Scientist: The target is a HicA-like toxin from Orchidvirus: MANEPELVILTSSWEHRLKWEKIRSIAFAIGSDKDSGHSIYVTSHDGSDLTINVLTDLELVEKTIKYVHERRIPYQVRFKQ

The starting binder is an antibody Fv: VH: QVQLQESGPGLVKPSETLSLTCTVSGFSLYKKESHWVRQAPGKGLEWLGVIILKGIANYNTPFTSRLTISVDTSKNQFSLKLSSVTAADTAVYYCARSYNWELEHWGQGTLVTVSS VL: EIVLTQSPDFQSVTPKEKVTITCRASQSVGDDLHWYQQKPDQSPKLLIKHATTLVSGIPSRFSGSGSGTDFTLTINSLEAEDAATYYCQQSYLNYATFGQGTKLEIK

A model of the two together, with the target as the first chain:
């Protein structure tokens, strides 16, 4: 579950903490096959971008999408070509 | 090769719940978006909503309080429930699937009439 | 909500002529705009995806152009089978809307 002041994305290698108030939008790119990784692209209000690679962990992506949806952050979900 | 077919009652009484199922068949190895779209007689297309992945749904704003879209992956089906229907909900209902929101595959549509 | 406004609502046209249908979005949708053809008693059929890309199997007389807020579907030499209603659709931020439709009839 996301921390109230922050979105927390815990990958196998790193913890990413993002203050909800600084997030302008999030794009989710879902890999095209089992070996393709998934990516989360966060655009902040200051115009900066962060790319988070979550490997093949689709469950983490789905969980993150649900948190972002509940917080009413603008987002899109697309499948990689 | 991908085929979609809508099924459900063609007649629904006012105030009741309209329930439809879309059965998907054919070759599809990958996750796609599943949509419901309707068209009142003589009118244009109206997007109702989408379900992606394992149940993340987004709905057209006027329908958020009445519409539920769900998926049953074991049966390769997704469904629509629209509560508290009125004559304004009489329409042909289409299911459709897309890969990144271009709706390439459509069912043939099923007419649902709301009549008292 | 993004509103798509098509023009014209209706057009009666002569075969072999060029037909232009426009779609204006109330805010930018980039190239996330798609065009459909619907013949009477049939399901919609995707013609153009991402504003300009012709779908495989669609005749080359169909083309799409535009980006952002202003989009055009062109039929370069109308054939009788092209009598149909045409819709644009946008898909910005996991939400879709359709234009109100443009009906083409043969004179």
């Amino acid at each position: 579950m996301a921390n109230e002041p922050e979105l927390v994305i815990l990958t196998s290698s790193w913890e990413h903490r993002l203050k909800w108030e600084k997030i302008r939008s999030i794009a989710f790119a879902i890999g095209s096959d089992k070996d393709s990784g998934h990516s989360i692209y966060v655009t902040s209000h200051d115009g900066s971008d962060l790319t988070i690679n979550v490997l093949t962990d689709l469950e983490l992506v789905e969980k993150t999408i649900k948190y972002v949806h509940e917080r009413r952050i603008p987002y899109q979900v697309r499948f990689k070509q | 090769q991908v085929q979609l077919q809508e099924s459900g009652p063609g007649l629904v009484k006012p105030s009741e719940t309209l329930s439809l199922t879309c059965t998907v068949s054919g070759f599809s190895l990958y996750k796609k978006e599943s949509h419901w779209v309707r068209q009142a007689p003589g009118k244009g297309l109206e997007w109702l909503g989408v379900i992606i992945l394992k149940g993340i749904a987004n709905y057209n704003t006027p329908f958020t309080s009445r519409l539920t879209i769900s998926v049953d992956t074991s049966k390769n089906q997704f469904s629509l429930k629209l509560s508290s229907v009125t004559a304004a909900d009489t329409a042909v209902y289409y299911c459709a699937r897309s890969y990144n929101w271009e709706l390439e595959h459509w069912g043939q549509g099923t007419l649902v009439t709301v009549s008292s | 909500e993004i509103v798509l406004t098509q023009s014209p609502d209706f057009q009666s046209v002569t075969p072999k002529e060029k037909v232009t249908i426009t779609c204006r979005a109330s805010q930018s949708v980039g190239d996330d705009l798609h065009w459909y053809q619907q013949k009477p008693d049939q399901s919609p059929k995707l013609l153009i995806k991402h504003a300009t890309t012709l779908v495989s199997g669609i005749p080359s007389r169909f083309s799409g152009s535009g980006s952002g807020t202003d989009f055009t579907l062109t039929i370069n030499s109308l054939e009788a089978e092209d009598a149909a209603t045409y819709y644009c659709q946008q898909s910005y931020l996991n939400y879709a809307t359709f234009g109100q439709g443009t009906k083409l009839e043969i004179k």

Where do they meet?

Colleague: The site includes a target strand running from Tyr75 to Phe79 and a helix carrying Glu62, Ile65 and Lys66. Target residues have no prefix, while H: and L: mark the antibody's heavy and light chains, each numbered sequentially. Every structure and outcome here comes from prediction, and none reflects a measured affinity.

Scientist: L:Asn94 in CDR-L3 rests against Gln76 and hydrogen-bonds to the Val77 backbone. What does L:Asn94Asp do?

Colleague: It is predicted to stabilize the complex greatly, so this variant becomes the incumbent, the design on which further replacements are made. Aspartate keeps those contacts and adds a salt bridge to Arg78. Elsewhere, H:Trp101 meets Arg78 and H:Asn58 hydrogen-bonds to Tyr75. The likely benefit is a complementary charge with almost no change of shape.

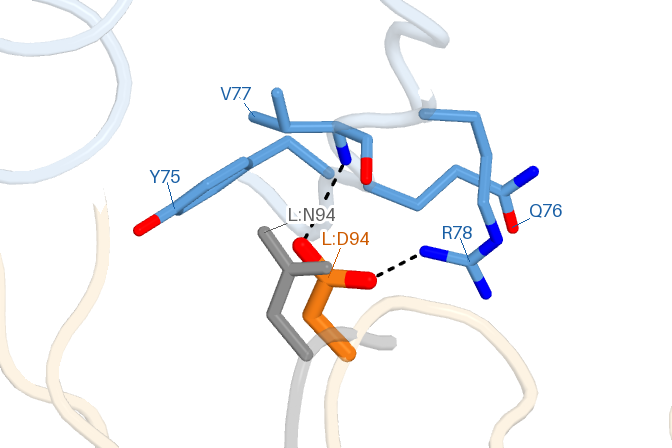
L:Asn94Asp beside Gln76, Val77 and Arg78, with the old side chain gray, the new one orange and target residues blue. Here and below, any dashes link polar atoms that lie close in one sampled model; the description keeps to bonds found in a majority of the models.

Scientist: In CDR-H3, H:Asn100 lies against Arg78 and Phe79 and hydrogen-bonds to the Phe79 backbone. How does H:Asn100Gln fare?

Colleague: The variant is predicted to bind far more weakly than the incumbent. It cannot be placed reliably, so its contacts are unknown. The extra methylene may push the amide past its backbone partner.

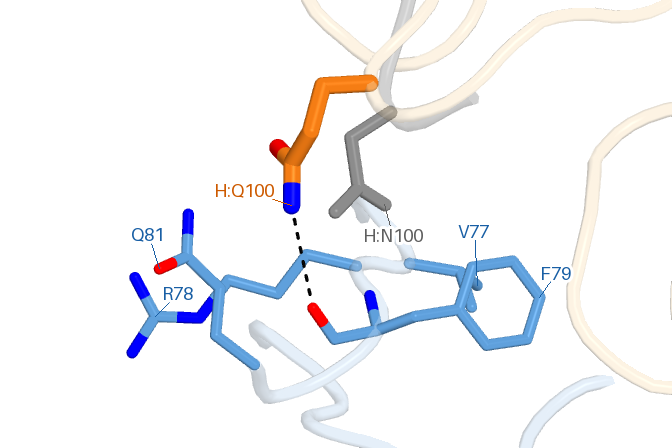
H:Asn100Gln with Val77, Arg78, Phe79 and Gln81.

Scientist: What about H:Ile56Met in CDR-H2, where isoleucine touches Ile65 and His69 on the helix?

Colleague: That is predicted to be damaging, and the incumbent stays. Methionine keeps those neighbors and reaches Lys66, but H:Tyr30 no longer packs against Glu62. That loss, or the cost of ordering a flexible side chain, may outweigh the added reach.

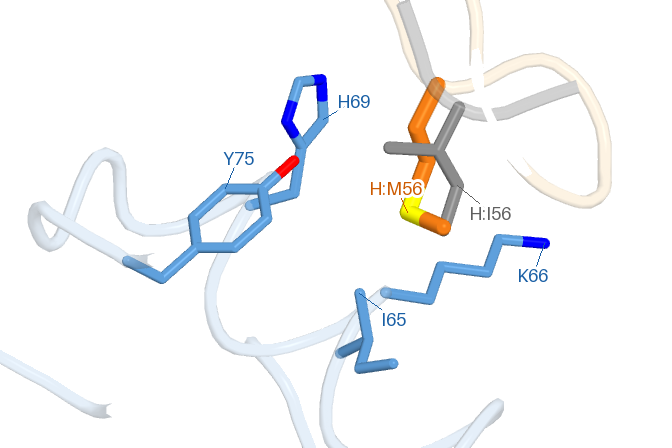
H:Ile56Met near Ile65, Lys66 and His69.

Scientist: L:Ser91 hydrogen-bonds to Arg78 through its own backbone. What happens with L:Ser91Val?

Colleague: The variant is predicted to bind more tightly and becomes the incumbent, carrying L:Asp94 with it. The backbone bond survives, H:Tyr30 gains contact with Phe79, and the L:Leu93 backbone loses a hydrogen bond to Gln76. These shifts do not clearly explain the gain, though branched valine might steady the loop.

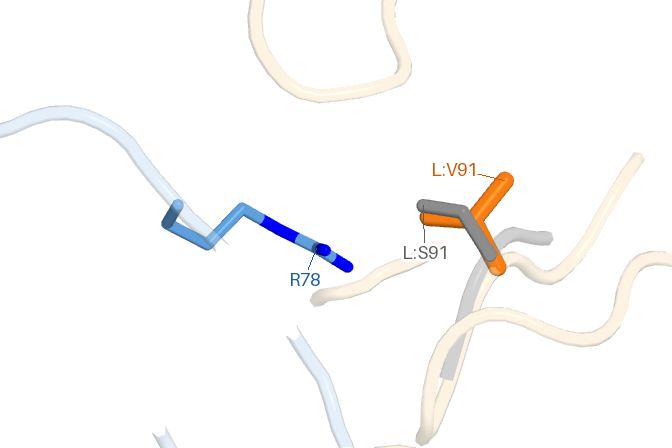
L:Ser91Val next to Arg78.

Scientist: Nearby, L:Leu93 sits against Ser25 and Tyr75. How does L:Leu93Phe compare?

Colleague: It is predicted to destabilize the complex, so leucine remains. The ring touches the same residues plus Pro74, while H:Tyr30 parts from Phe79. Accommodating the larger group perhaps disturbs the fit elsewhere.

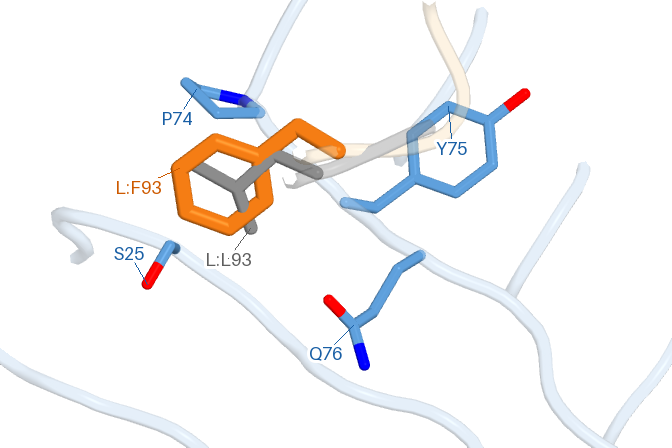
L:Leu93Phe among Ser25, Pro74 and Tyr75.

Scientist: In this incumbent, H:Ile56 contacts Lys66 and His69. What comes of H:Ile56Pro?

Colleague: Proline is predicted to be tolerated, with essentially no change, and is not adopted. It touches only His69. H:Tyr30 lets go of Glu62 and Phe79, while H:Glu33 and H:Ile52 settle against Phe79 and H:Tyr99 hydrogen-bonds to the Lys80 backbone. The gains and losses plausibly cancel.

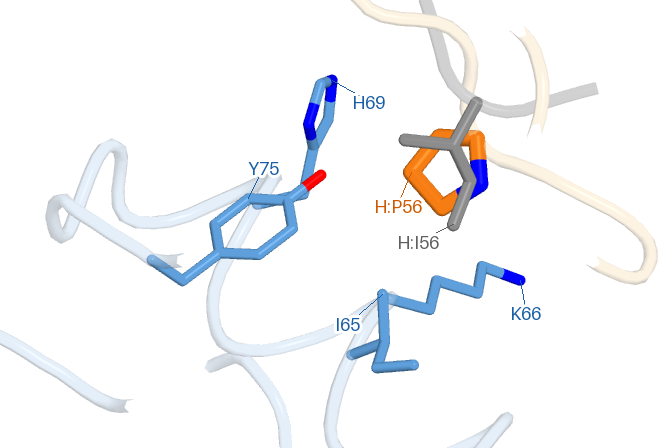
H:Ile56Pro alongside Ile65, Lys66 and His69.

Scientist: L:Asp94 touches Gln76, bonds to the Val77 backbone and pairs with Arg78. What is the effect of L:Asp94Tyr?

Colleague: This replacement is predicted to be severely damaging, and aspartate stays. Tyrosine lies against Tyr75 and Val77, with a main-chain hydrogen bond to the Tyr75 backbone. Aspartate's interactions disappear, and H:Leu53 takes over from H:Tyr30 at Leu58 and Glu62. Both lost charge and added bulk probably contribute.

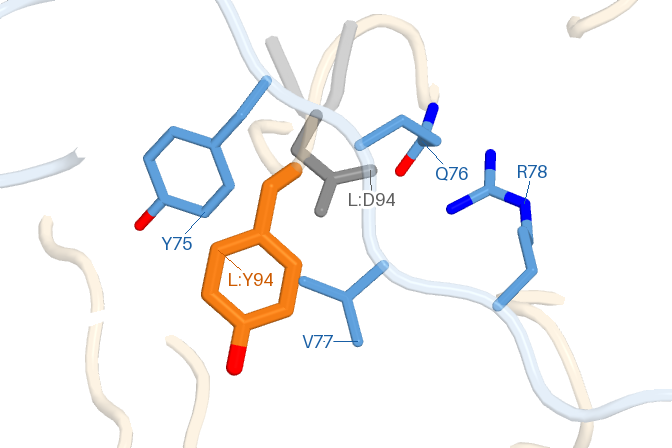
L:Asp94Tyr beside the strand from Tyr75 to Arg78.

Scientist: H:Glu33 in CDR-H1 only grazes Val77 and Phe79. And H:Glu33Val?

Colleague: It is predicted to destabilize the complex strongly and is dropped. Valine just brushes Phe79. H:Tyr30 loses its packing with Leu58, Glu62 and Phe79, although H:Leu53 reaches Ile30 and H:Tyr99 bonds to the Lys80 backbone. The direct contacts do not explain so large an effect; glutamate may support the surrounding loops.

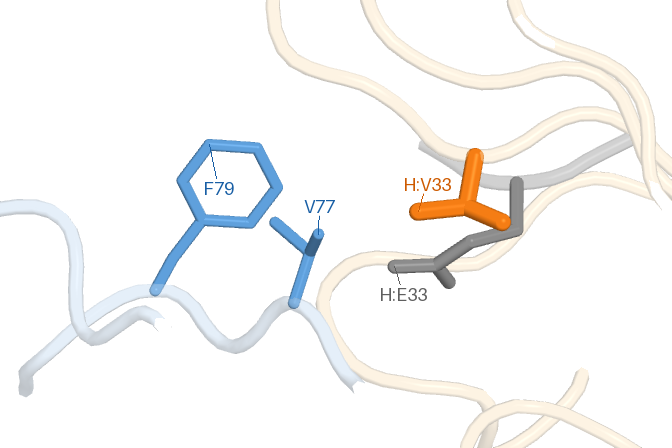
H:Glu33Val with Val77 and Phe79.

Scientist: L:Asp94Asn restores the starting residue where aspartate pairs with Arg78, now with L:Val91 present. What follows?

Colleague: That variant is predicted to bind more weakly, leaving the incumbent in place. Asparagine retains the Gln76 and Val77 contacts but offers Arg78 a hydrogen bond instead of a salt bridge. The H:Asn58 bond to Tyr75 is among the losses elsewhere. Since the shapes are so similar, charge again looks important.

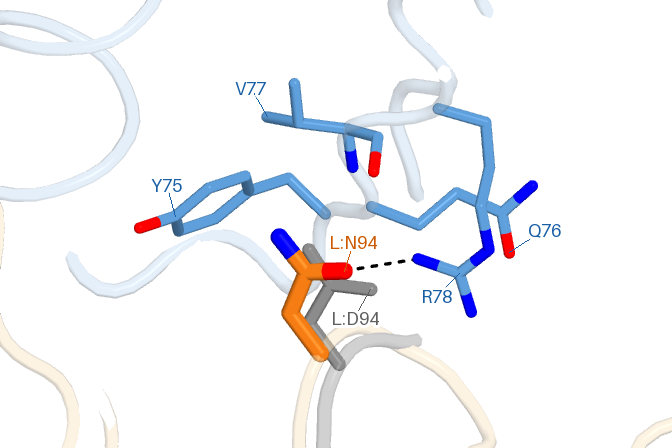
L:Asp94Asn near Gln76, Val77 and Arg78.

Scientist: What about H:Asn100Arg, at the asparagine that contacts Arg78 and bonds to the Phe79 backbone?

Colleague: Arginine is predicted to be highly damaging and is not kept. No dependable arrangement of the complex emerges. Repulsion from Arg78 is possible, but neutral glutamine also fares badly, so excess length is the simpler shared explanation.

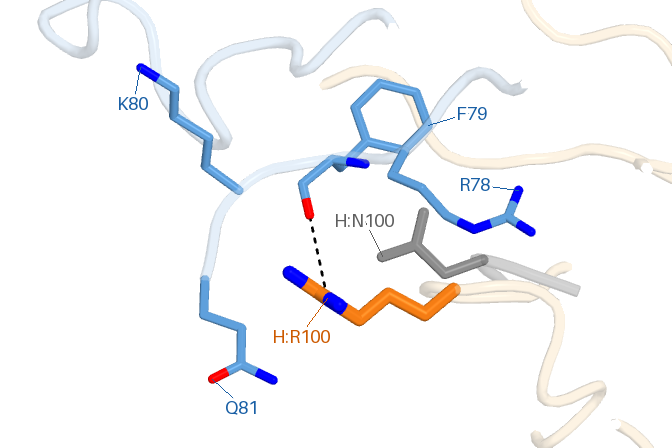
H:Asn100Arg with Arg78, Phe79, Lys80 and Gln81.

Scientist: H:Asn58 in CDR-H2 hydrogen-bonds to Tyr75. How does H:Asn58His turn out?

Colleague: It is predicted to bind about as tightly as the incumbent, which stays. Histidine preserves the bond and also leans on Tyr75, while H:Leu53 picks up Val77. The extra packing apparently adds little.

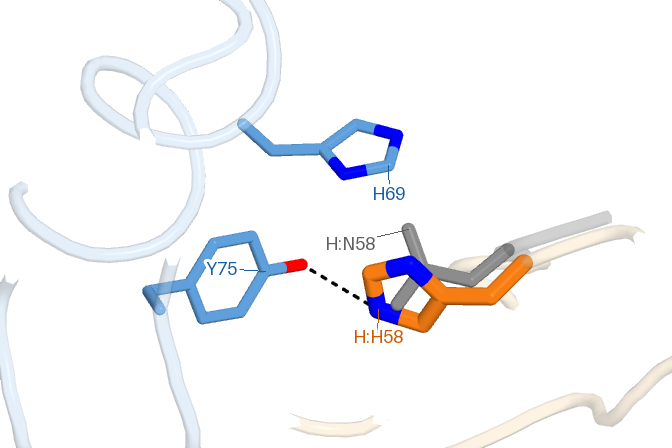
H:Asn58His beside His69 and Tyr75.

Scientist: And H:Asn58Ile, which gives that same partner of Tyr75 a nonpolar side chain?

Colleague: This too is predicted to be tolerated, without displacing the incumbent. Isoleucine only skims His69 and Tyr75, and the hydrogen bond is gone, as is the packing of H:Tyr30 against Glu62 and H:Ile52 against Val77. The bond to Tyr75 therefore seems dispensable.

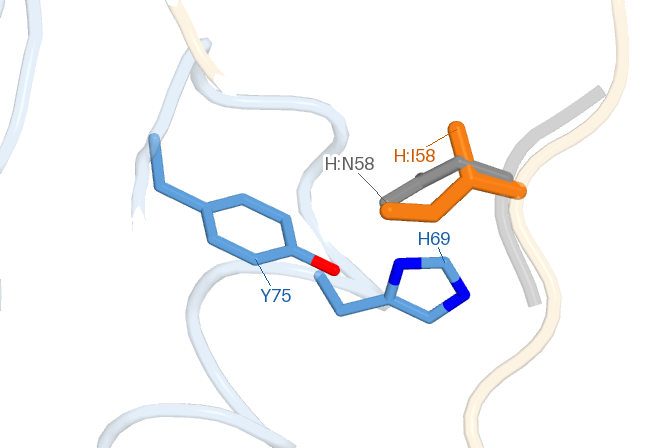
H:Asn58Ile beside His69 and Tyr75.

Scientist: What does L:Asp94Met do, given aspartate's contacts with Gln76, Val77 and Arg78?

Colleague: Methionine is predicted to destabilize the complex, so it is set aside. It stretches along Tyr75, Gln76 and Val77 with neither the backbone bond nor the salt bridge, and the contacts of H:Lys31 and H:Leu53 rearrange. Nonpolar packing seems a poor substitute for the charge pair, though a flexible chain may fit more easily than tyrosine's ring.

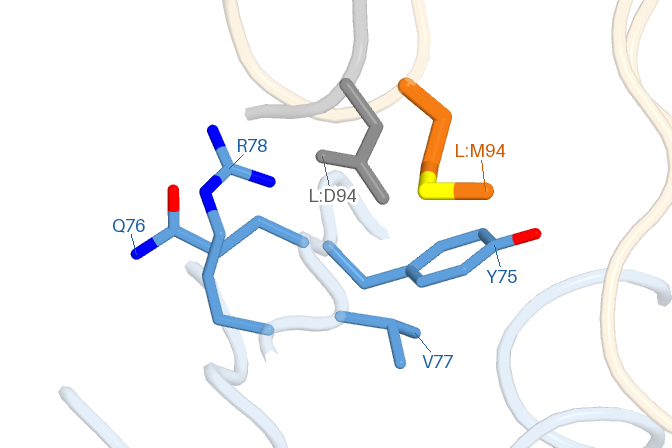
L:Asp94Met along the strand from Tyr75 to Arg78.

Scientist: L:Leu93Ile puts an isomer in place of the leucine touching Ser25 and Tyr75. What is the result?

Colleague: The variant is predicted to bind much more weakly, and leucine is retained. Isoleucine trades those neighbors for Pro74. H:Tyr30 comes away from Glu62 and Phe79, despite new contacts elsewhere, such as H:Leu53 with Phe79. Branching closer to the backbone may spoil the fit. Taken with phenylalanine, this suggests that shape matters beyond hydrophobicity.

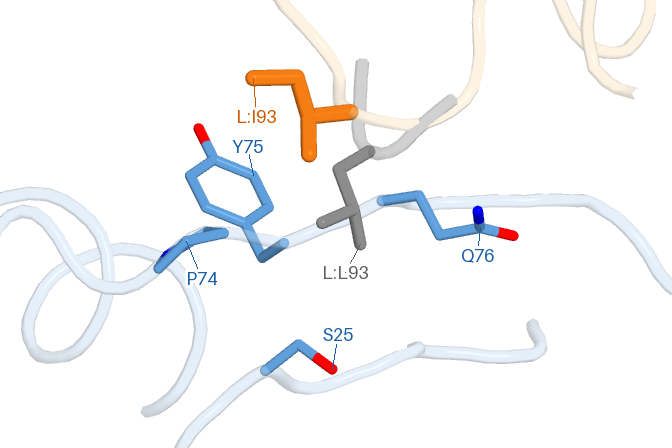
L:Leu93Ile among Ser25, Pro74 and Tyr75.

Scientist: H:Leu53 in CDR-H2 rests on Ile65. How about H:Leu53Asp?

Colleague: It is predicted to destabilize the complex severely, so the incumbent holds. The variant's position is too uncertain to assign contacts. A likely cause is the cost of stripping water from a charged group beside a nonpolar surface.

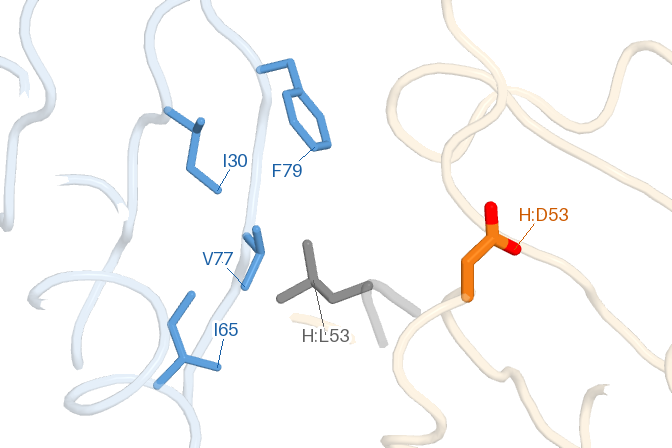
H:Leu53Asp laid onto the earlier design's pose, with Ile30, Ile65, Val77 and Phe79.

Scientist: Which design is best overall?

Colleague: The one carrying L:Asn94Asp and L:Ser91Val: VH: QVQLQESGPGLVKPSETLSLTCTVSGFSLYKKESHWVRQAPGKGLEWLGVIILKGIANYNTPFTSRLTISVDTSKNQFSLKLSSVTAADTAVYYCARSYNWELEHWGQGTLVTVSS VL: EIVLTQSPDFQSVTPKEKVTITCRASQSVGDDLHWYQQKPDQSPKLLIKHATTLVSGIPSRFSGSGSGTDFTLTINSLEAEDAATYYCQQVYLDYATFGQGTKLEIK

It is predicted to bind far more tightly than the starting antibody, with moderate confidence in the modelled interface.

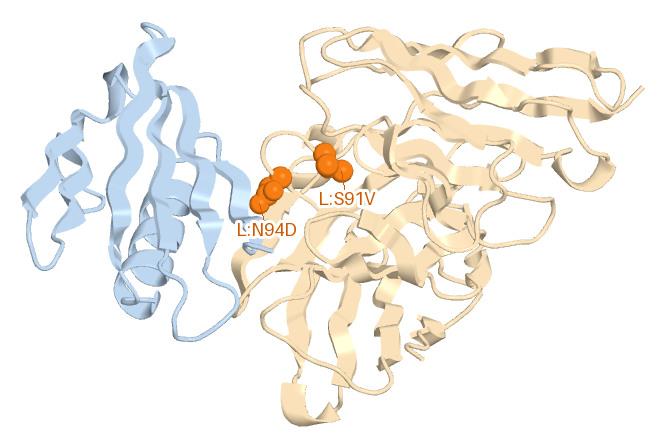
The whole final complex, with the target pale blue, the binder pale orange, and the side chains from L:Ser91Val and L:Asn94Asp as orange spheres.

Scientist: So what does this target want from a binder?

Colleague: The predictions favor a close polar fit along the strand from Tyr75 to Phe79. That means a short, negative side chain at L:94, pairing with Arg78 and bonding to the Val77 backbone, and a short amide at H:100, bonding to the Phe79 backbone. Around these, they favor valine at L:91, leucine at L:93 against Ser25 and Tyr75, and nonpolar leucine at H:53 against Ile65. Glutamate at H:33 appears worth keeping despite its faint contact. H:58 accepts histidine or isoleucine, and H:56 accepts proline, though methionine is disfavored.

The predictions argue against removing the charge at L:94, lengthening H:100, reshaping L:93 or putting an acid at H:53. A side chain that simply touches more of this target is not reliably favored over one whose charge, length and branching suit its place.